# Editing a minibinder against a DUF7668 domain-containing protein

The target is a DUF7668 domain-containing protein from Capnocytophaga.

Target sequence: MDLHINDFKPLIEELVSNISSNNYNAILEKDQYGRTNIEDIKRIVSEYNHTITVLPNNAFKEASVYYIEKVKRLDIYIPLWTIEEGRSDLVLFLSGYIINCVPKIEINDLLVY

Starting binder: SEEERERIERIHRALTEILDELLINGTDEELAEAFRRIVEEFKEETSPRVRRAIIRILKRFRAIAKQNGFDTEGLQELIAELE

In silico complex, binder last:
């Protein structure tokens, strides 16, 4: 069974909403930092020094996805948006899994392109 | 430019595939050789944006490798050749 980005869309929207509102504890409570941590994500966001927004409806058209069948993982690159820029150079690199019919996401990196 | 963004993503994807495999199954020597080859490939990179992105990617993978018990001291010197 293949994975599609739509399986994770509400989770991604919620994650970006939490980043945009500096609600880093919510991300921790949902166990979504993956191989990153709160300190690194906060630092990257702060150093980028632009106002991250929630994802607009068309943001998912800009995402790139890579399905890894071996481990049933969807790797997702989705650009973030800022008030100052619209589509920004800040790209959220995520992995998505479905475990017992429950979708889960975690952060792999927050990249500056 | 959009071309640079697309190139950075392709580079990140290719490096992720190689380096993630090495983090699971590789040796210190194999990881160092992969970093060396990447550094040599991009030593002549003319786009400052692409070069900075590659440096960030390599630093991130070195940090992950260190967390996974690899000897990463030599990788720091290799990355510095791009800086």

All structures and binding effects described here are computed, not measured in a laboratory.

## 1. R13M+R56L

The starting binder is the first working design. Its R13, on helix 1, lies against target Y66, D75 and Y77, forming a salt bridge with D75 near the like-charged target R73. Binder R56, on helix 3, hydrogen-bonds to the backbone of target V112.

With R13M+R56L, the binder likely ranks far below the working design. No reliable pose emerges, so the new contacts are unknown. Neither hydrophobic replacement could keep the arginines' polar bonds, which may explain the drop.

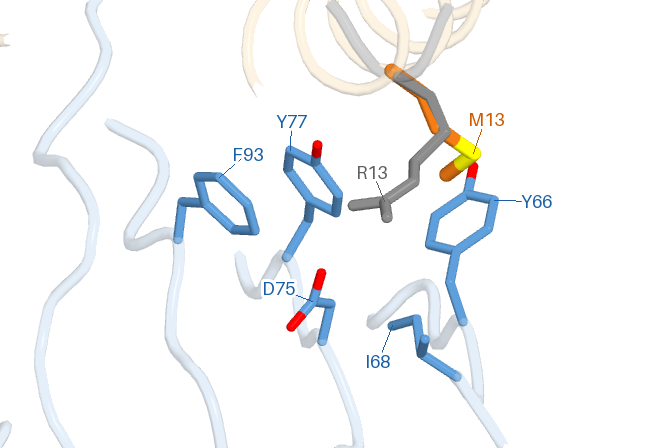
R13M overlaid on the earlier pose near target Y66, D75 and Y77, with the old side chain gray, the new one orange and target residues blue. Here and below, any dashes link polar atoms that lie close in one sampled model; the text counts only contacts that most of the models share.

## 2. I8L+R13L

Binder I8, on helix 1, rests against target Y113, while binder R13 pairs with target D75.

Against the target, this mutant is predicted to perform worse than the working design. L8 still meets target Y113, and L13 touches target Y66 and D75 without a salt bridge. Binder E2 and R49 also lose their bridges to target R87 and D89, respectively, so poorer charge pairing is a plausible cause.

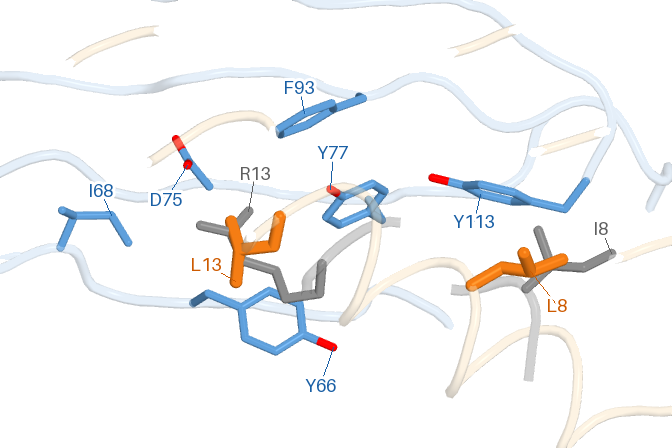
R13L and I8L with target Y66, D75, Y77 and Y113.

## 3. E9I+R49T

Binder E9, on helix 1, hydrogen-bonds to target S64 and Y66 and lies against Y77 and Y113. Binder R49, on helix 3, pairs with target D89 and bonds to the backbone of Y113.

E9I+R49T probably impairs binding. I9 contacts target Y66 and Y77 without the hydrogen bonds, and the short T49 only grazes target Y113. The remaining nonpolar contact seems a poor substitute for the lost polar bonds.

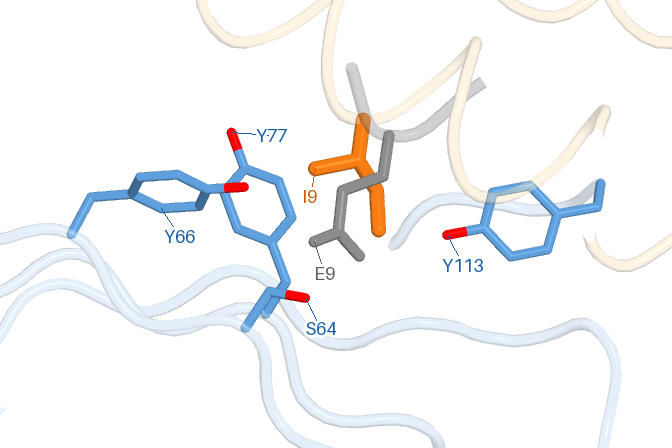
E9I among target S64, Y66, Y77 and Y113.

## 4. E9R+R49H

This mutant reverses the charge of binder E9, the partner of target S64 and Y66, and puts histidine where binder R49 reaches target D89.

Predicted binding goes down sharply, and the binder cannot be placed with confidence. Arginine may be too long for the site and cannot accept hydrogen bonds as glutamate does. Histidine, short and mostly neutral, is unlikely to keep the salt bridge.

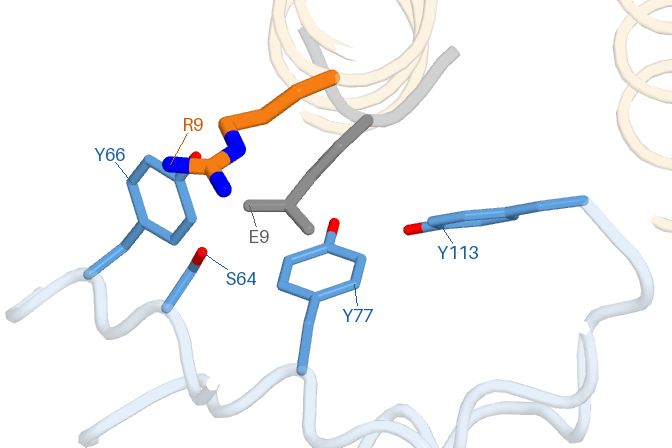
E9R overlaid on the earlier pose, with target S64, Y66, Y77 and Y113.

## 5. I8V+E9S

Both edits shorten binder side chains that touch target Y113, and E9 also supplies the bonds to target S64 and Y66.

On assessment, the mutant is expected to underperform the working design by a wide margin. There is no dependable pose to inspect, but the smaller residues may fail to reach the target's tyrosines.

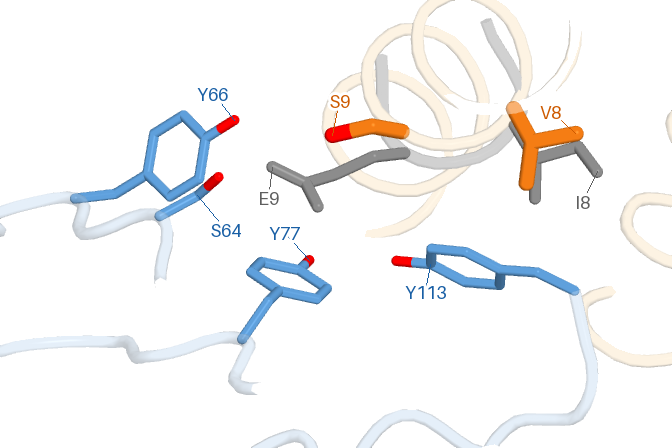
E9S and I8V on the earlier pose, beside target S64, Y66, Y77 and Y113.

## 6. E9D+R60K

Both edits preserve charge. Binder E9 sits among the target's tyrosines, and binder R60, on helix 3, forms salt bridges with target D40 and D109.

E9D+R60K is predicted to be strongly unfavorable for binding. D9 hydrogen-bonds to target S64, Y66 and Y113 but leaves Y77, and K60 touches target D109 with neither bridge. Side-chain reach and shape appear to matter beyond charge, though either edit could be responsible.

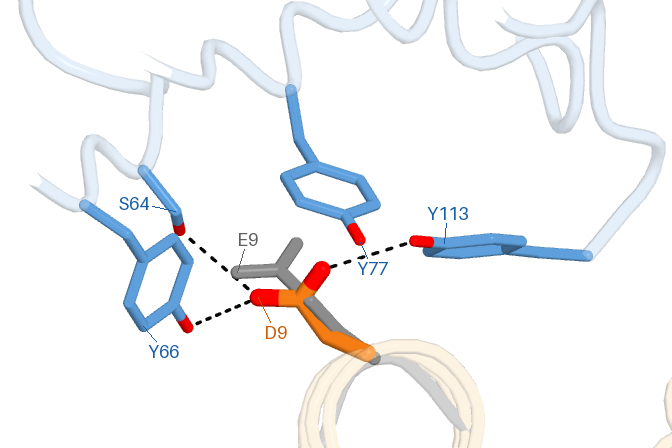
E9D with target S64, Y66, Y77 and Y113.

## 7. D20Y+F61Y

Binder D20, on helix 1, forms a salt bridge with target R35, which binder F61 on helix 3 only brushes.

With D20Y+F61Y, the binder likely ranks far below the working design. Its placement is uncertain. Losing the acid opposite target R35 may be costly, or the tyrosines may disturb how the binder's helices fit together.

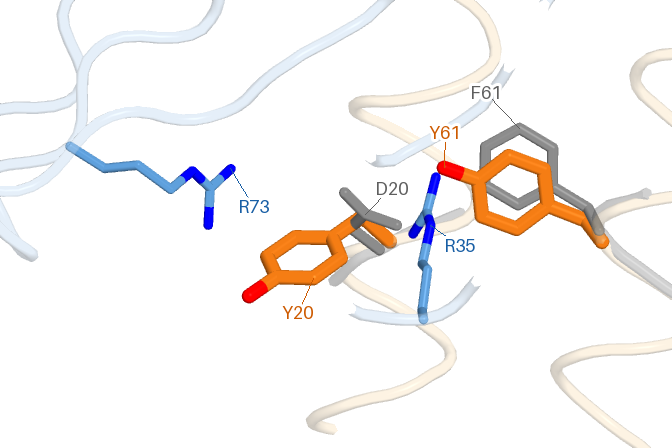
D20Y and F61Y on the earlier pose, near target R35 and R73.

## 8. I8L+E9Q

Binder I8, against target Y113, becomes its isomer. Binder E9, bonded to target S64 and Y66, becomes a neutral amide of similar size.

Against the target, this mutant is modelled to perform far worse than the working design, and it yields no trustworthy pose. I8L also appears in the milder loss of mutant 2, hinting that the carboxylate at position 9 matters, although neither edit is isolated.

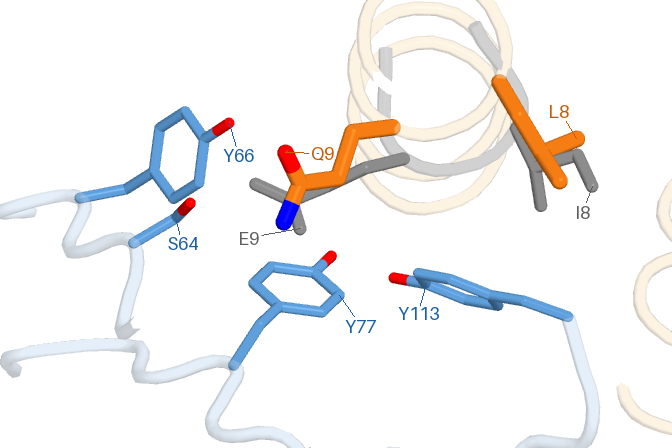
E9Q and I8L on the earlier pose, with target S64, Y66, Y77 and Y113.

## 9. T16M+D20K

On helix 1, binder T16 lightly touches target Y77 and F93, and binder D20 pairs with target R35.

T16M+D20K probably impairs binding severely. The binder shifts, bringing M16 against target Y66 and I68 and leaving K20 just within reach of target Y67. Binder E9 loses its bond to target Y66 and its contact with Y77. Repulsion between lysine and target R35, or methionine's bulk, could drive the move.

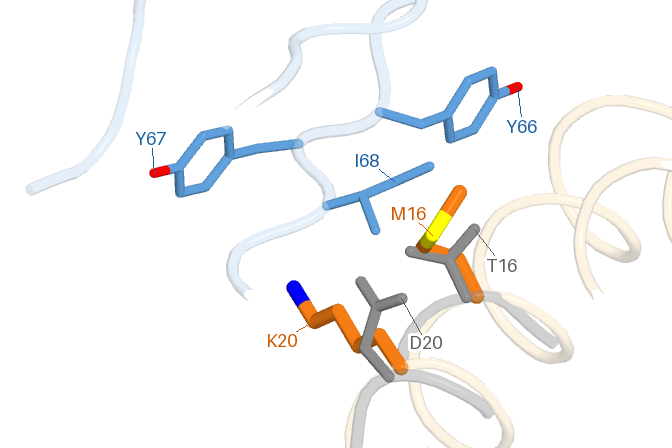
T16M and D20K near target Y66, Y67 and I68, with the old binder overlaid on the new pose.

## 10. E9R+R56Y

Binder E9 bonds to the hydroxyls of target S64 and Y66, and binder R56 to the backbone of target V112.

For E9R+R56Y, computed binding goes down steeply. Without a credible pose, contacts cannot explain the result, but the edits plausibly disrupt hydrogen bonds from both interface helices at once.

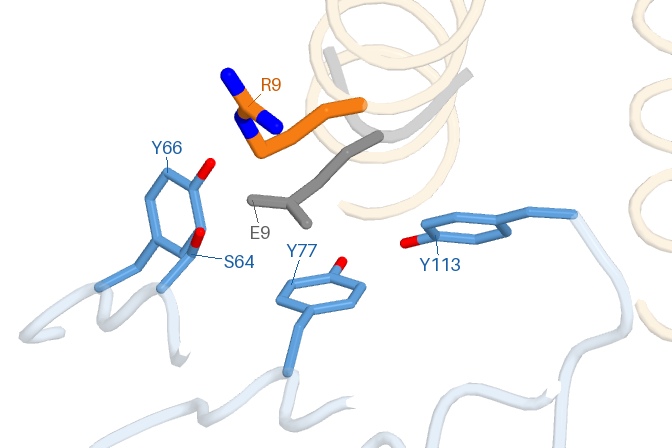
E9R superimposed on the earlier pose, among target S64, Y66, Y77 and Y113.

## 11. E9R+A65F

Here the charge reversal at binder E9, beside target S64 and Y66, accompanies an edit to binder A65, a helix 3 residue with no lasting target contact.

Assessed against the working design, the mutant is predicted to fall far short, again with no reliable pose. All three E9R mutants fare this way, which points toward the arginine. The starting binder remains the working design.

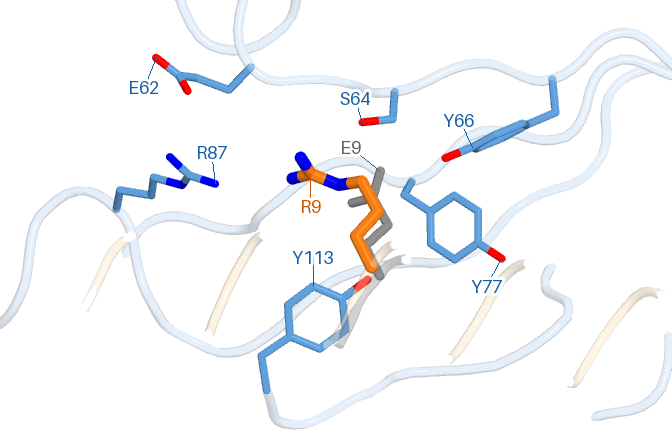
E9R on the earlier pose, with target E62, S64, Y66, Y77, R87 and Y113.

## 12. A63R+Q67R

On helix 3, binder A63 makes no consistent target contact, and binder Q67 only skims target R35.

A63R+Q67R is predicted to be favorable for binding, and the mutant becomes the working design. Both arginines form salt bridges with target D40, displacing binder R60 from it. R67 also bonds to the backbone of target R35, while R63 sits near the like-charged target R43. Elsewhere, binder L19 meets target R35, and binder D20 gains a bridge to target R73. The long side chains seem to help by extending the interface.

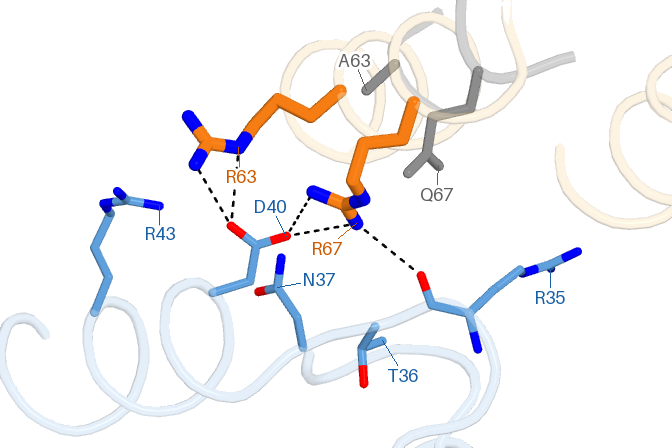
Q67R and A63R with target R35, D40 and R43.

## 13. R60H+R67V

Binder R60 now pairs with target D109 and touches L111. The newly added binder R67 holds target D40 and the backbone of R35.

With R60H+R67V, the binder likely ranks above the working design, and both edits carry forward. H60 hydrogen-bonds to target D109 and the backbone of N108. V67 has no regular target contact, so arginine there appears dispensable. Binder H12 trades its bond to target Y77 for one to Y113 and settles against D109 and Y113. The compact histidine may suit this strand better, though valine's share is unknown.

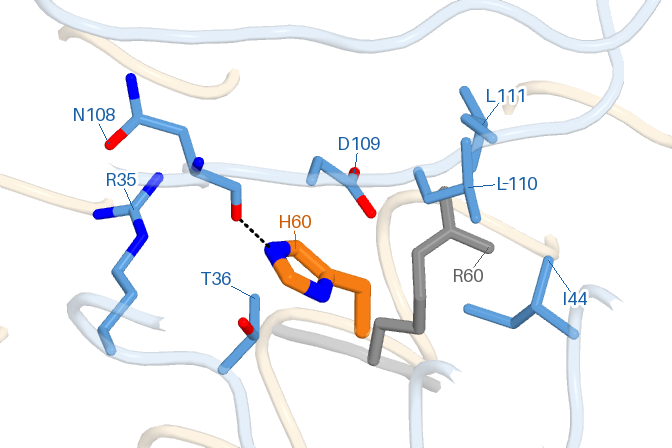
R60H beside target N108, D109 and L111.

## 14. R5Y+I57F

Binder R5, on helix 1, pairs with target D89 and bonds to the backbone of S88, close to the positive R87. Binder I57, on helix 3, leans on target L111.

Against the target, this mutant is expected to perform far worse than the working design. Y5 hydrogen-bonds to target D89 and touches Y113, and F57 still meets target L111. Binder H12 loses target D109 and binder E9 loses target Y113, suggesting that one or both rings unsettle helix 1.

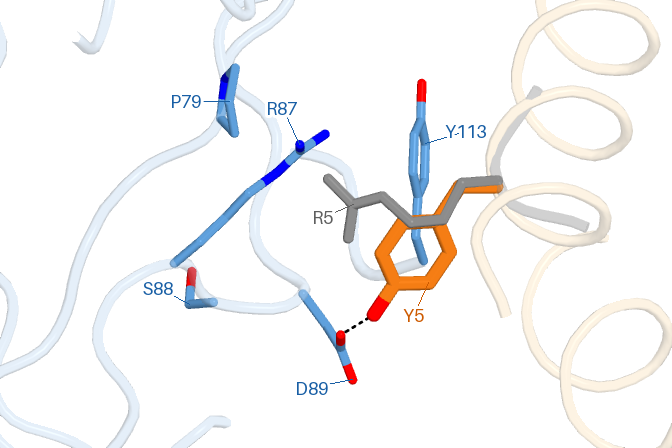
R5Y with target R87, S88, D89 and Y113.

## 15. R5Y+R13Y

Tyrosines replace binder R5, the partner of target D89, and binder R13, which now rests on target Y66 and Y77.

R5Y+R13Y probably impairs binding greatly. Y5 again bonds to target D89, while Y13 spreads over target Y66, Y77 and F93 and bonds to D75. Yet binder E9 and H12 both lose contact with target Y113. The new contacts apparently do not make up for those central ones.

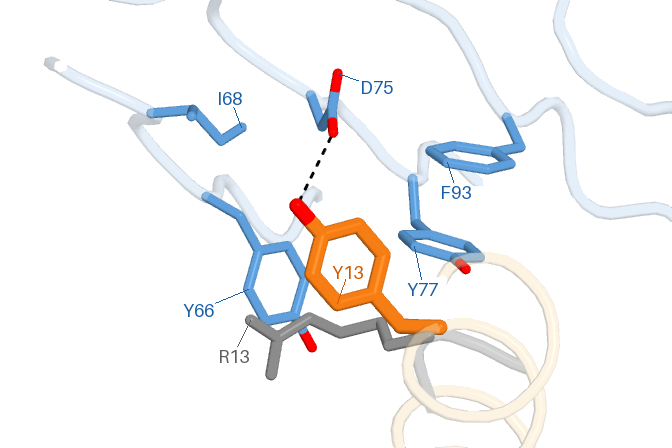
R13Y with target Y66, D75, Y77 and F93.

## 16. R5F+I18V

Binder R5 faces the target loop holding R87, S88 and D89. Binder I18, also on helix 1, has no stable target contact.

For R5F+I18V, predicted binding goes up, and this mutant becomes the working design. F5 nestles against target R87, V91 and Y113, V18 stays off the interface, and binder H60 loses its hydrogen bond to target D109. Phenylalanine may help by removing charge repulsion and covering nonpolar surface, without the hydroxyl that seems to draw tyrosine toward target D89. An indirect contribution from I18V remains possible.

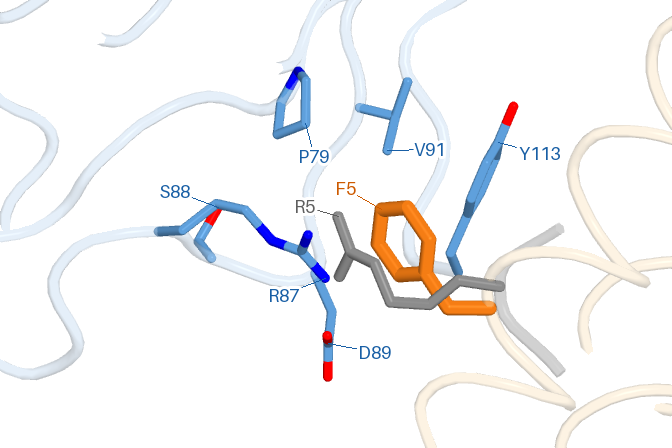
R5F with target R87, D89, V91 and Y113.

## 17. F5I+R13M

Binder F5 lies against target R87, V91 and Y113, and binder R13 against target Y66 and Y77.

On assessment, the mutant is predicted to underperform the working design heavily and is not kept. I5 no longer holds the target, while M13 touches target Y66, D75 and F93. Binder E2 loses its bridge to target R87, and binder R49 and H60 lose their bonds to the target backbone. Isoleucine may be too short to replace the ring, but R13M also features in mutant 1 and could share the blame.

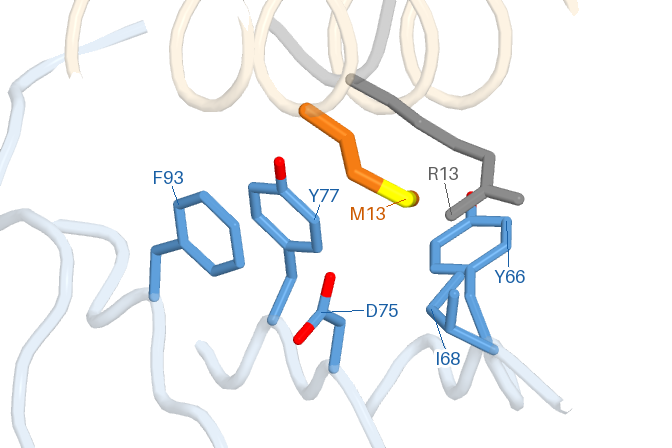
R13M with target Y66, D75, Y77 and F93.

## What the target wants from a binder

The best design is mutant 16, predicted to bind far better than the start, with a confidently modelled interface. Relative to the starting binder, it carries R5F+I18V+R60H+A63R+Q67V.

Final binder: SEEEFERIERIHRALTEVLDELLINGTDEELAEAFRRIVEEFKEETSPRVRRAIIRILKHFRRIAKVNGFDTEGLQELIAELE

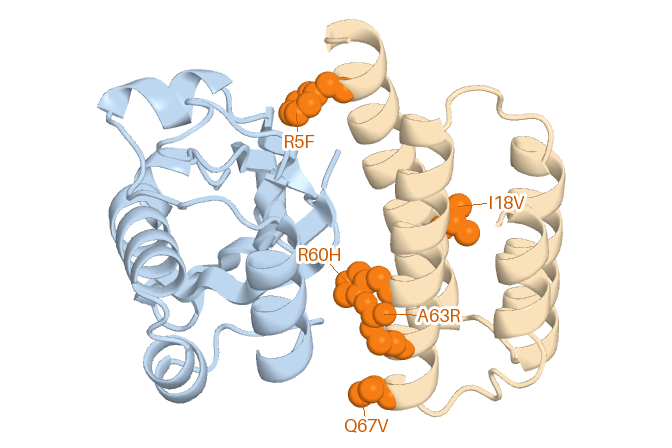
The final complex, with the target pale blue, the binder pale orange and side chains that differ from the start as orange spheres.

The predictions favor a helix 1 seated on target Y66, Y77, F93 and Y113. Glutamate at binder position 9 bonds to target S64 and Y66, and histidine at 12 bonds to target D109 and Y113, supported by binder I8, R13 and T16. Position 5 favors a nonpolar aromatic ring against target R87, V91 and Y113. At the helix ends, the binder's acidic E2 meets target R87, and its D20 meets target R35 and R73.

On helix 3, the predictions favor arginines at 49 and 56 to hold the target's C-terminal backbone, histidine at 60 beside target N108 and D109, and arginine at 63 opposite target D40. The binder's hydrophobic I57 and I64 cover target L111 and R35, respectively, and position 67 need not make contact.

Since edits always come in pairs, single-position preferences are inferences. With that caveat, the predictions argue against replacing binder E9, even conservatively, against trading R13, R49 or R56 for uncharged residues, against removing the acid at 20, and against tyrosine or isoleucine at 5.